Client: The target is a sulfate transporter from Salmonella enterica, possibly one domain of it, and the binder is a nanobody. Residues are numbered sequentially along each chain.

Target: MTPQLTWTREAGTLMLAGELDQDVLTPLWDARVEAMTGVTRIDLSQISRVDTGGLALLAHLVNQAKKTGQCRVAVWR

Starting nanobody, the first reference: QVQLVESGGALVQPGGSLRLSCAASGFTLFSGLVRWYRQAPGKEREWVAGMIPAIDLDSYEDSVKGRFTISRDDARNTVYLQMNSLKPEDTAVYYCNVNSNGDYWGQGTQVTVSS

Backbone model:
């Protein structure tokens, strides 16, 4: 299953890779609670493509984490 | 026909200021990830600043915080990098990068900080 949106979590950072777009975001959406557990940073440096759907997912993750006090920073390079 | 065009690079004295522009055509900056990079001779390209317009978020590399400011003008589909308190180590070719349904790069603009 490639190309896809993939994610890993290391030391409080959720690292996203691949495409952050409407066609491939559903697995991350479904796993959003589990993926964001203990996360304080989101790293977008490995994202090759983004669209409006992907940005909406990102905004949701950031907003949801703010309600729980877990994630306050989106980080990228 | 998609383009990113940087402009505003110049020779400036230490302590001076410059504003770089990155104008996009063929797509809208608002729905993308916007980044500024720079590359000095003999060094690897480094990230300087970034902006996610859709969620009104900007971020800066530690060495430029407080000196550089990223901003945008949606009517002109343009992003700016205001560079203040410039130092010789800021000398580099500055590149604008936008990721939006594709990965787009400008050709770069030279900034030289020297007396």
């Amino acid at each position: 299953m490639t190309p896809q949106l993939t994610w890993t979590r290391e030391a409080g950072t959720l690292m996203l890779a691949g495409e952050l777009d409407q066609d491939v975001l559903t697995p991350l959406w479904d796993a959003r609670v589990e993926a964001m557990t203990g996360v304080t940073r989101i790293d977008l440096s490995q994202i090759s493509r983004v669209d409006t759907g992907g940005l909406a997912l990102l905004a949701h993750l950031v907003n949801q984490a703010k309600k729980t006090g877990q994630c306050r920073v989106a980080v990228w390079r | 026909q998609v383009q990113l065009v940087e402009s505003g690079g110049a020779l400036v004295q230490p302590g001076g200021s410059l504003r770089l522009s990155c104008a996009a055509s063929g797509f809208t900056l608002f729905s993308g990830l916007v980044r500024w990079y720079r590359q000095a001779p003999g060094k690897e390209r480094e990230w300087v600043a970034g902006m996610i317009p859709a969620i009104d978020l900007d971020s800066y590399e530690d060495s430029v915080k407080g000196r550089f400011t990223i901003s945008r003008d949606d009517a002109r589909n343009t992003v700016y990098l205001q560079m203040n308190s410039l130092k010789p180590e800021d000398t580099a070719v500055y590149y604008c990068n936008v990721n939006s349904n594709g990965d787009y790069w400008g050709q770069g603009t030279q900034v030289t900080v020297s007396s």

All structures and binding effects discussed here are computed, not measured.

The first variant makes three changes in the nanobody: L to F at position 33 in CDR1, and G to Y at position 50 and I to M at position 52, both in CDR2. How does it compare with the reference?

Consultant: It is expected to be a weaker binder, so the reference stands. In the reference, L33 sits against L44 and V50 of the target, I52 lies on W76, and G50 only grazes W76. The variant has no placement reliable enough to read new contacts from. One possibility is that the bulkier F and Y crowd a surface that the smaller residues fit, but the three changes can't be separated.

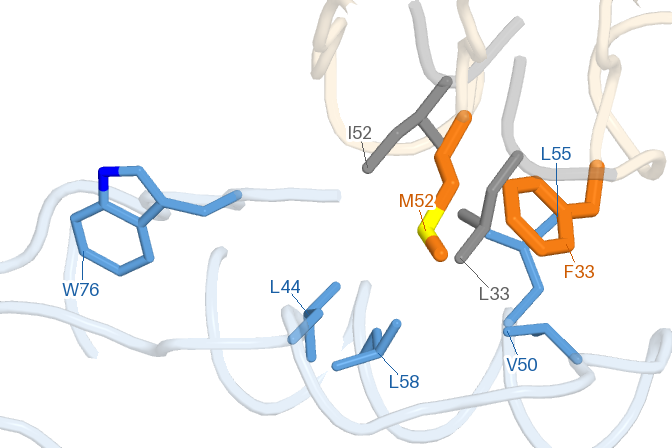
L33F and I52M near target residues L44, V50, L55, L58 and W76, with the old side chains in gray, the new ones in orange and the target in blue. These views use one predicted model apiece and draw its polar contacts as dashes; the discussion ignores those that don't recur across predictions.

Client: Next, D to L at position 58, also in CDR2. Does removing that charge matter?

Consultant: Predicted binding is reduced, and D58 stays. The contacts don't explain why: D58 has no lasting contact with the target in the reference, and the variant's own pose is too uncertain to interpret. All that can be said is that a greasy side chain brings no predicted benefit here.

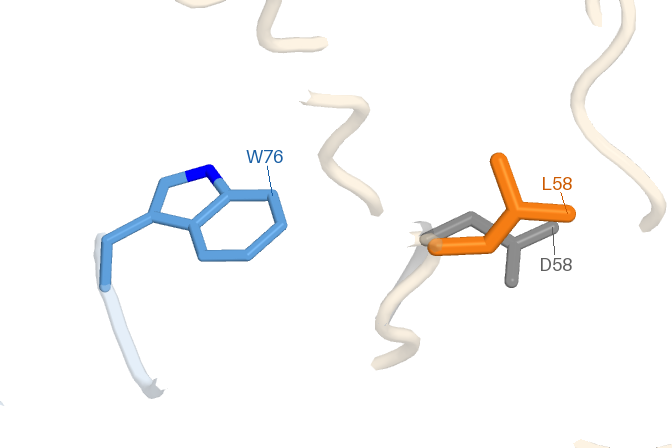
D58L laid onto the earlier design's pose, with target residue W76.

Client: Then a triple variant: V to M at position 34 in CDR1, with I to F at position 55 and S to N at position 59 in CDR2.

Consultant: Predicted binding is weaker, and none of the three is kept. I55 rests on the target's A59, S59 lies against W76, and V34 makes only a marginal contact with W76. No trustworthy pose replaces these. Each new side chain is larger than the old one, so crowding is a plausible cause, though which change is responsible remains open.

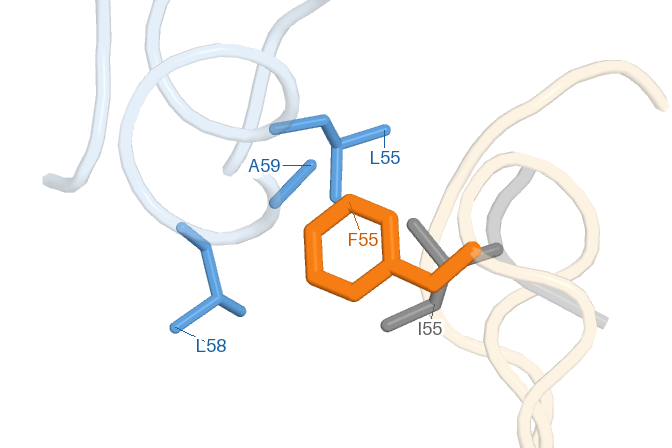
I55F beside target residues L55, L58 and A59.

Client: Position 50 again, this time alone: G to E.

Consultant: This change is predicted to diminish binding, so G50 remains in the reference. G has no side chain to offer and only brushes W76. E adds length and a negative charge, and the model finds no dependable pose for it. Perhaps the charge is costly to bury beside a large aromatic residue; that R77 is nearby evidently doesn't make up for it in the prediction.

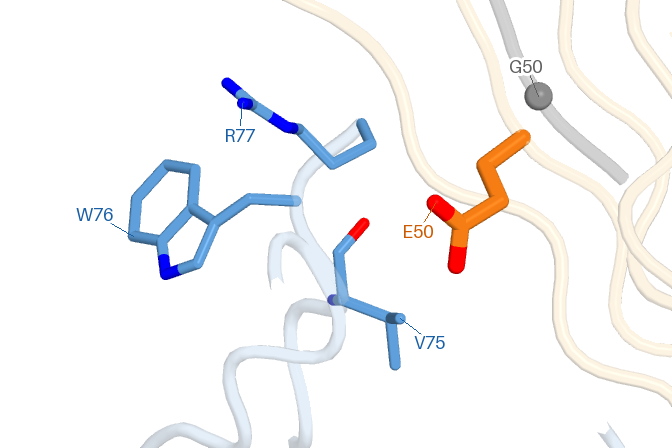
G50E near target residues V75, W76 and R77.

Client: Now CDR3: N to M at position 99. N99 uses its side chain to hydrogen-bond to the backbone of the target's S48 and R49. What happens without that?

Consultant: The variant is expected to be a stronger binder, and it becomes the new reference. M99 gives up the hydrogen bonds but lies against S48 and R49 instead. Next to it, the backbone of S100 now hydrogen-bonds to the backbone of V50. A likely reason is that M, flexible and nonpolar, covers more of this loop than the short, polar N did.

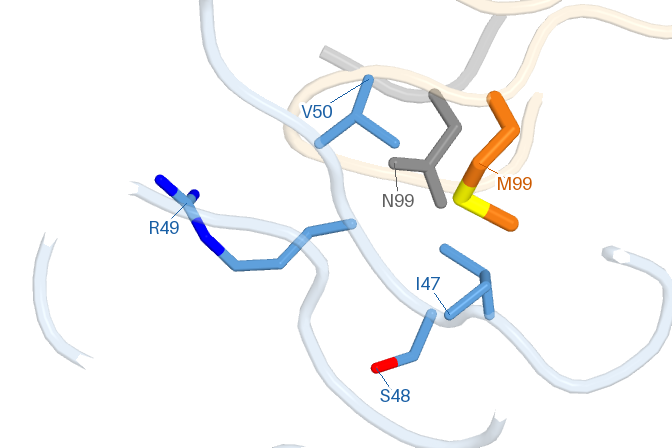
N99M at the target loop residues I47, S48, R49 and V50.

Client: With M99 in place, the next variant combines S to Y at position 31 and R to Q at position 35, both in CDR1, with N to Q at position 101 in CDR3.

Consultant: Predicted binding is essentially unchanged, so the reference isn't replaced. Y31 now lies on T52, where S31 barely reached V50 and L55. Q101 hydrogen-bonds to R49, which N101 only grazed. R35 had rested on V75 with its positive charge close to that of R77; Q35 removes that charge and lies on W76. Against these, the nanobody's W47 loses a hydrogen bond to the backbone of V75. Gains and losses may simply offset each other.

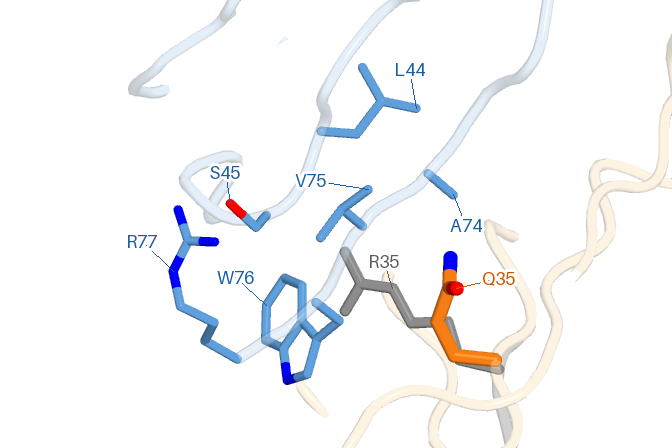
R35Q near target residues L44, S45, A74, V75, W76 and R77.

Client: Back in CDR2, I to R at position 52.

Consultant: Predicted binding is much weaker, and I52 is kept. In the current reference, I52 lightly touches L44, L55, L58 and V73, all nonpolar target residues. R puts a long, positively charged side chain in the same place, and no convincing pose emerges. The probable reason is that these neighbours offer nothing to balance the charge.

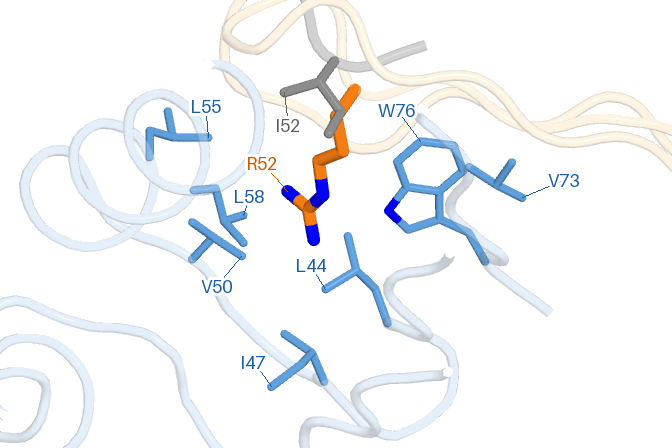
I52R among target residues L44, I47, V50, L55, L58, V73 and W76.

Client: Does position 99 need M in particular? The next variant has M to Q there, a side chain of similar length but polar.

Consultant: It is expected to be a weaker binder than the M99 reference. Q99 makes only faint contact with I47, S48 and V50, whereas M99 lies firmly on S48 and R49. Since the two side chains are close in length, the difference probably comes from polarity: Q has to give up water to sit here and gains no hydrogen bond to the target in return.

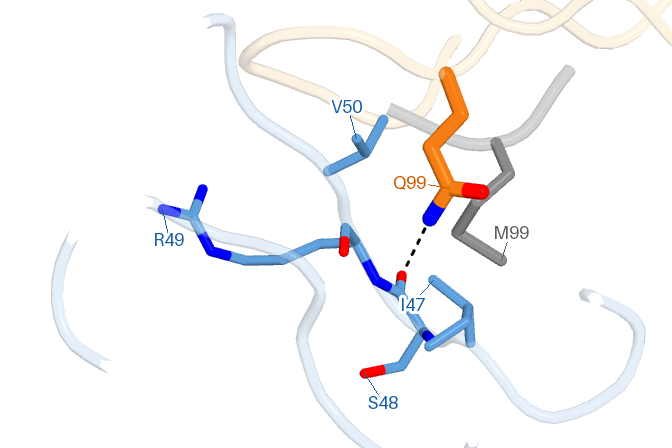
M99Q at target residues I47, S48, R49 and V50.

Client: Position 50 once more, now G to L.

Consultant: This change is predicted to boost binding by a large margin, and L50 enters the reference beside M99. G50 barely met V75, while L50 lies on V75 and on R77. The whole pose shifts as well: W47 now rests on R77, I52 on L55 and I55 on L58. In exchange, R35 leaves V75, and Y37 loses both its packing on R77 and its hydrogen bond to that residue's backbone. A nonpolar side chain of moderate size seems to suit this strand edge, though the shift in pose may account for part of the gain.

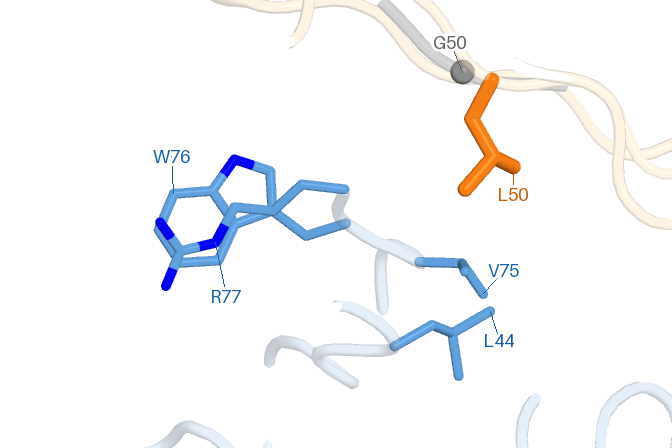
G50L against target residues L44, V75, W76 and R77.

Client: A combined variant follows: L back to G at position 50, with S to G at position 100 and N to D at position 101 in CDR3.

Consultant: Predicted binding is reduced, and the reference keeps L50, S100 and N101. G50 is back to skimming W76. The backbone bond between position 100 and V50 survives, and D101 touches R49 and V50 as lightly as N101 did. Elsewhere, L33 loses V50, I52 loses L55, and R35 loses its hydrogen bond to the backbone of L44, although Y37 regains R77. The missing L50 side chain is the most visible difference, but this variant alone can't prove it is the cause.

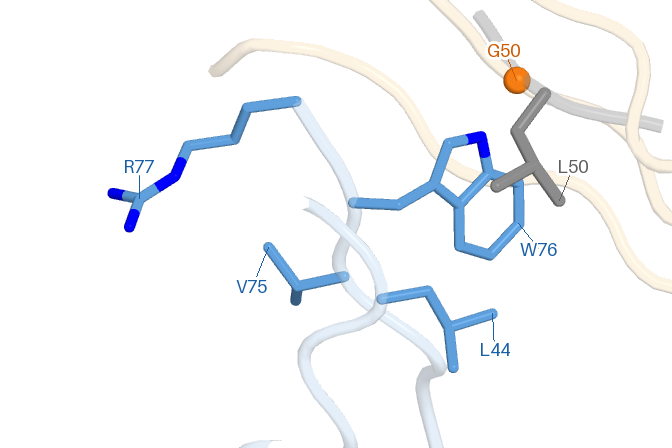
L50G near target residues L44, V75, W76 and R77.

Client: Next come I to L at position 55 in CDR2, with N to E at position 101 and D to S at position 103 in CDR3.

Consultant: The variant is expected to be a stronger binder, and all three changes join the reference. Little moves at the changed positions. L55 covers the target's L58 and A59 just as I55 did, E101 still only grazes R49 and V50, and position 103 has no steady contact either way. The nearby I52 swaps L55 of the target for V75. These contacts don't show where the gain comes from, so no single change can claim it.

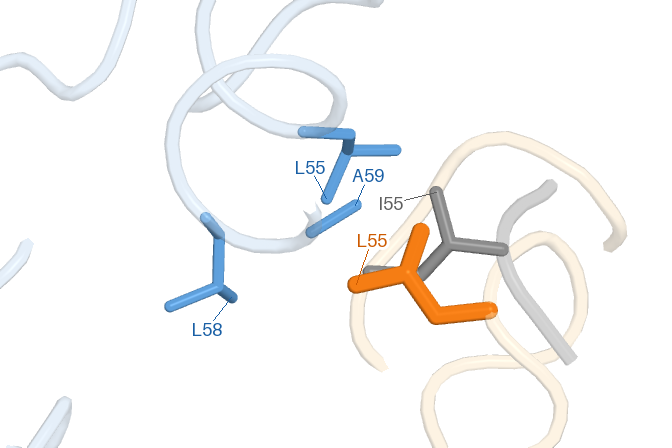
I55L against target residues L55, L58 and A59.

Client: From that reference, another triple: L to M at position 33, L to F at position 57 and S to L at position 100.

Consultant: Predicted binding is far weaker, and the reference is retained. M33 trades L44 for L55 while keeping V50, and F57 stays on V75 as L57 did. At position 100, the backbone bond to V50 is gone and L100 lies against D51, a poor match of nonpolar with charged. E101 forms a backbone bond to V50 instead, and M99 also reaches V50. The disturbance in CDR3 is a reasonable suspect, but the changes came together.

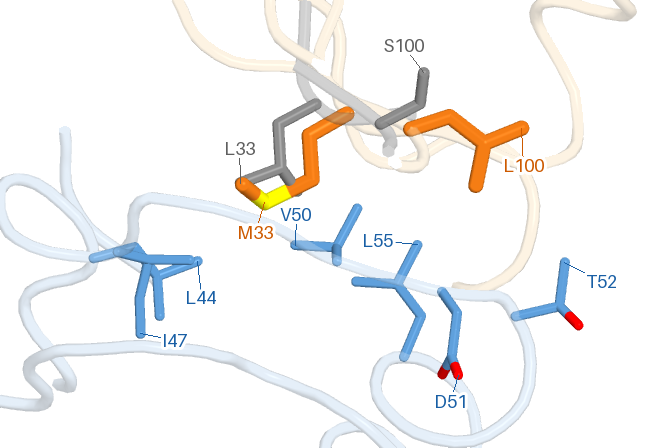
L33M and S100L near target residues L44, I47, V50, D51, T52 and L55.

Client: Now a single change, S to R at position 59. S59 hydrogen-bonds through its side chain to the backbone of V75. Can R do the same?

Consultant: It can, yet the change is predicted to diminish binding severely, so S59 stays. R59 keeps that hydrogen bond, but its neighbours suffer: R35 loses its bond to the backbone of R77, and L50 no longer rests on V75. A small polar residue may fit where a long, charged one pushes others aside.

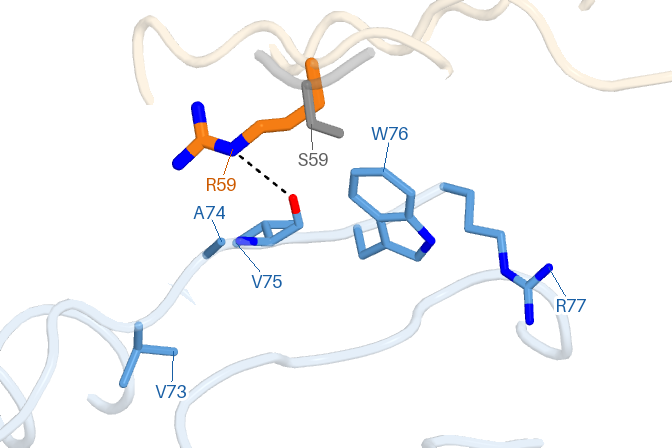
S59R near target residues V73, A74, V75, W76 and R77.

Client: Then L to G at position 50, this time with nothing else altered.

Consultant: Predicted binding is weaker, and L50 is retained. In the reference it covers V75, W76 and R77; G50 has no steady contact with the target at all. Because this is the only change, the loss can be assigned to the L side chain, most simply through the nonpolar surface it buries.

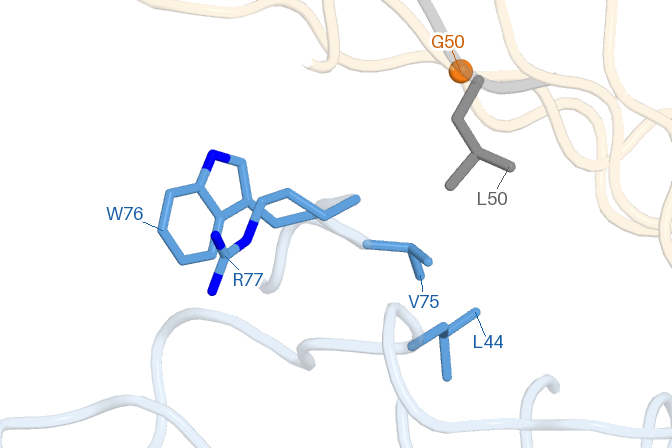
L50G, changed alone, near target residues L44, V75, W76 and R77.

Client: The same L to G at position 50 is then paired with S to I at position 31 and S to N at position 100.

Consultant: This one is expected to be a much weaker binder than the reference. Position 50 again loses V75, W76 and R77. I31 gains a real contact with T52, and N100 keeps the backbone bond to V50, so neither visibly harms the interface. The new contact at T52 evidently doesn't compensate for losing L50, and the contacts don't reveal what else contributes.

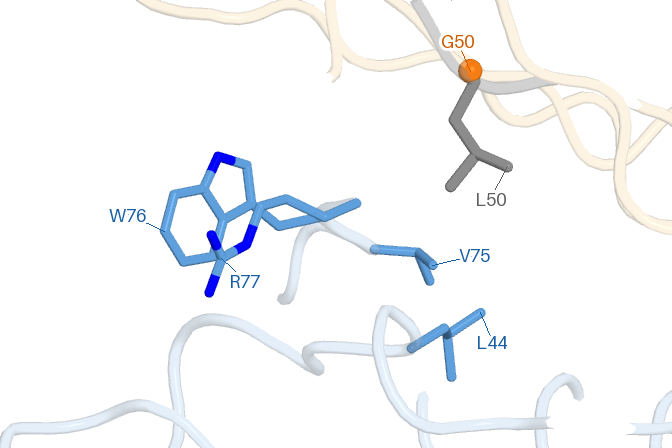
L50G, here combined with S31I and S100N, near target residues L44, V75, W76 and R77.

Client: Position 33 by itself: L to A.

Consultant: Predicted binding drops sharply, and L33 is kept. L33 fills the space against L44 and V50, and once it is cut back to A the model no longer settles on a credible pose. A is still nonpolar, so what is missing is probably size.

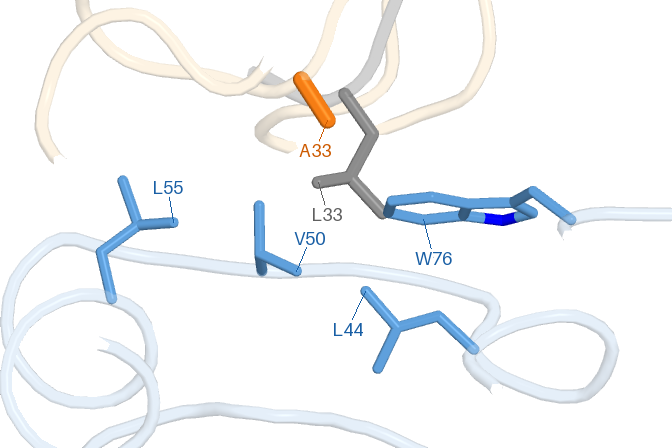
L33A near target residues L44, V50, L55 and W76.

Client: And S to L at position 31?

Consultant: Predicted binding is about the same, so the reference is not replaced. S31 and L31 both touch T52 and L55 only lightly. The larger, greasier side chain finds no more to hold than S did, which fits the flat result.

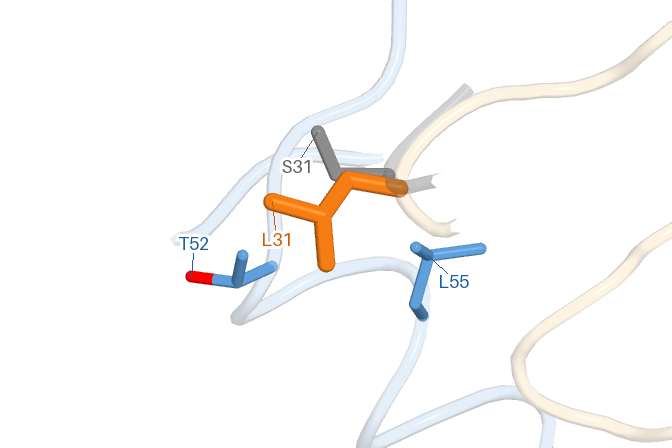
S31L near target residues T52 and L55.

Client: Which design is the overall best, then, and what does this target want from a binder?

Consultant: The best is the reference carrying N99M, G50L, I55L, N101E and D103S, with a predicted improvement over the start that is large.

Best design: QVQLVESGGALVQPGGSLRLSCAASGFTLFSGLVRWYRQAPGKEREWVALMIPALDLDSYEDSVKGRFTISRDDARNTVYLQMNSLKPEDTAVYYCNVMSEGSYWGQGTQVTVSS

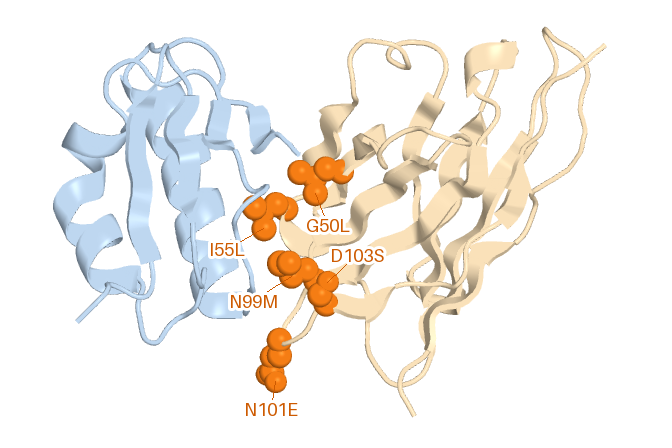
The whole complex, with the target in pale blue, the nanobody in pale orange and the side chains that differ from the start as orange spheres.

The predictions favor a mostly nonpolar contact surface, tied down by a few hydrogen bonds to the target's backbone. Position 50 is the clearest lesson: L, covering V75, W76 and R77, is preferred to G, while E did poorly in the earlier pose. Position 33 wants a nonpolar side chain with some bulk against L44 and V50; A is too small, and F and M appeared only in weaker combinations. Position 52 should stay nonpolar, since R is strongly disfavored. At position 55, I and L both cover L58 and A59, and the preference for L is unproven because it arrived with two other changes.

In CDR3, position 99 favors M over both N and Q, which suggests a flexible, nonpolar side chain over I47, S48 and R49. The backbone of S100 is best left free to bond to V50, though that bond alone doesn't secure strong predicted binding. On the strand side, S59 and R35 hydrogen-bond to the target's backbone, S59 at V75 and R35 at L44 and R77. Position 59 should stay small, as R disrupts its neighbours even while keeping the bond.

Position 31 is tolerant and offers little to gain. The things to avoid are charge among the nonpolar contacts, loss of bulk at positions 33 and 50, and large side chains where a small one already fits.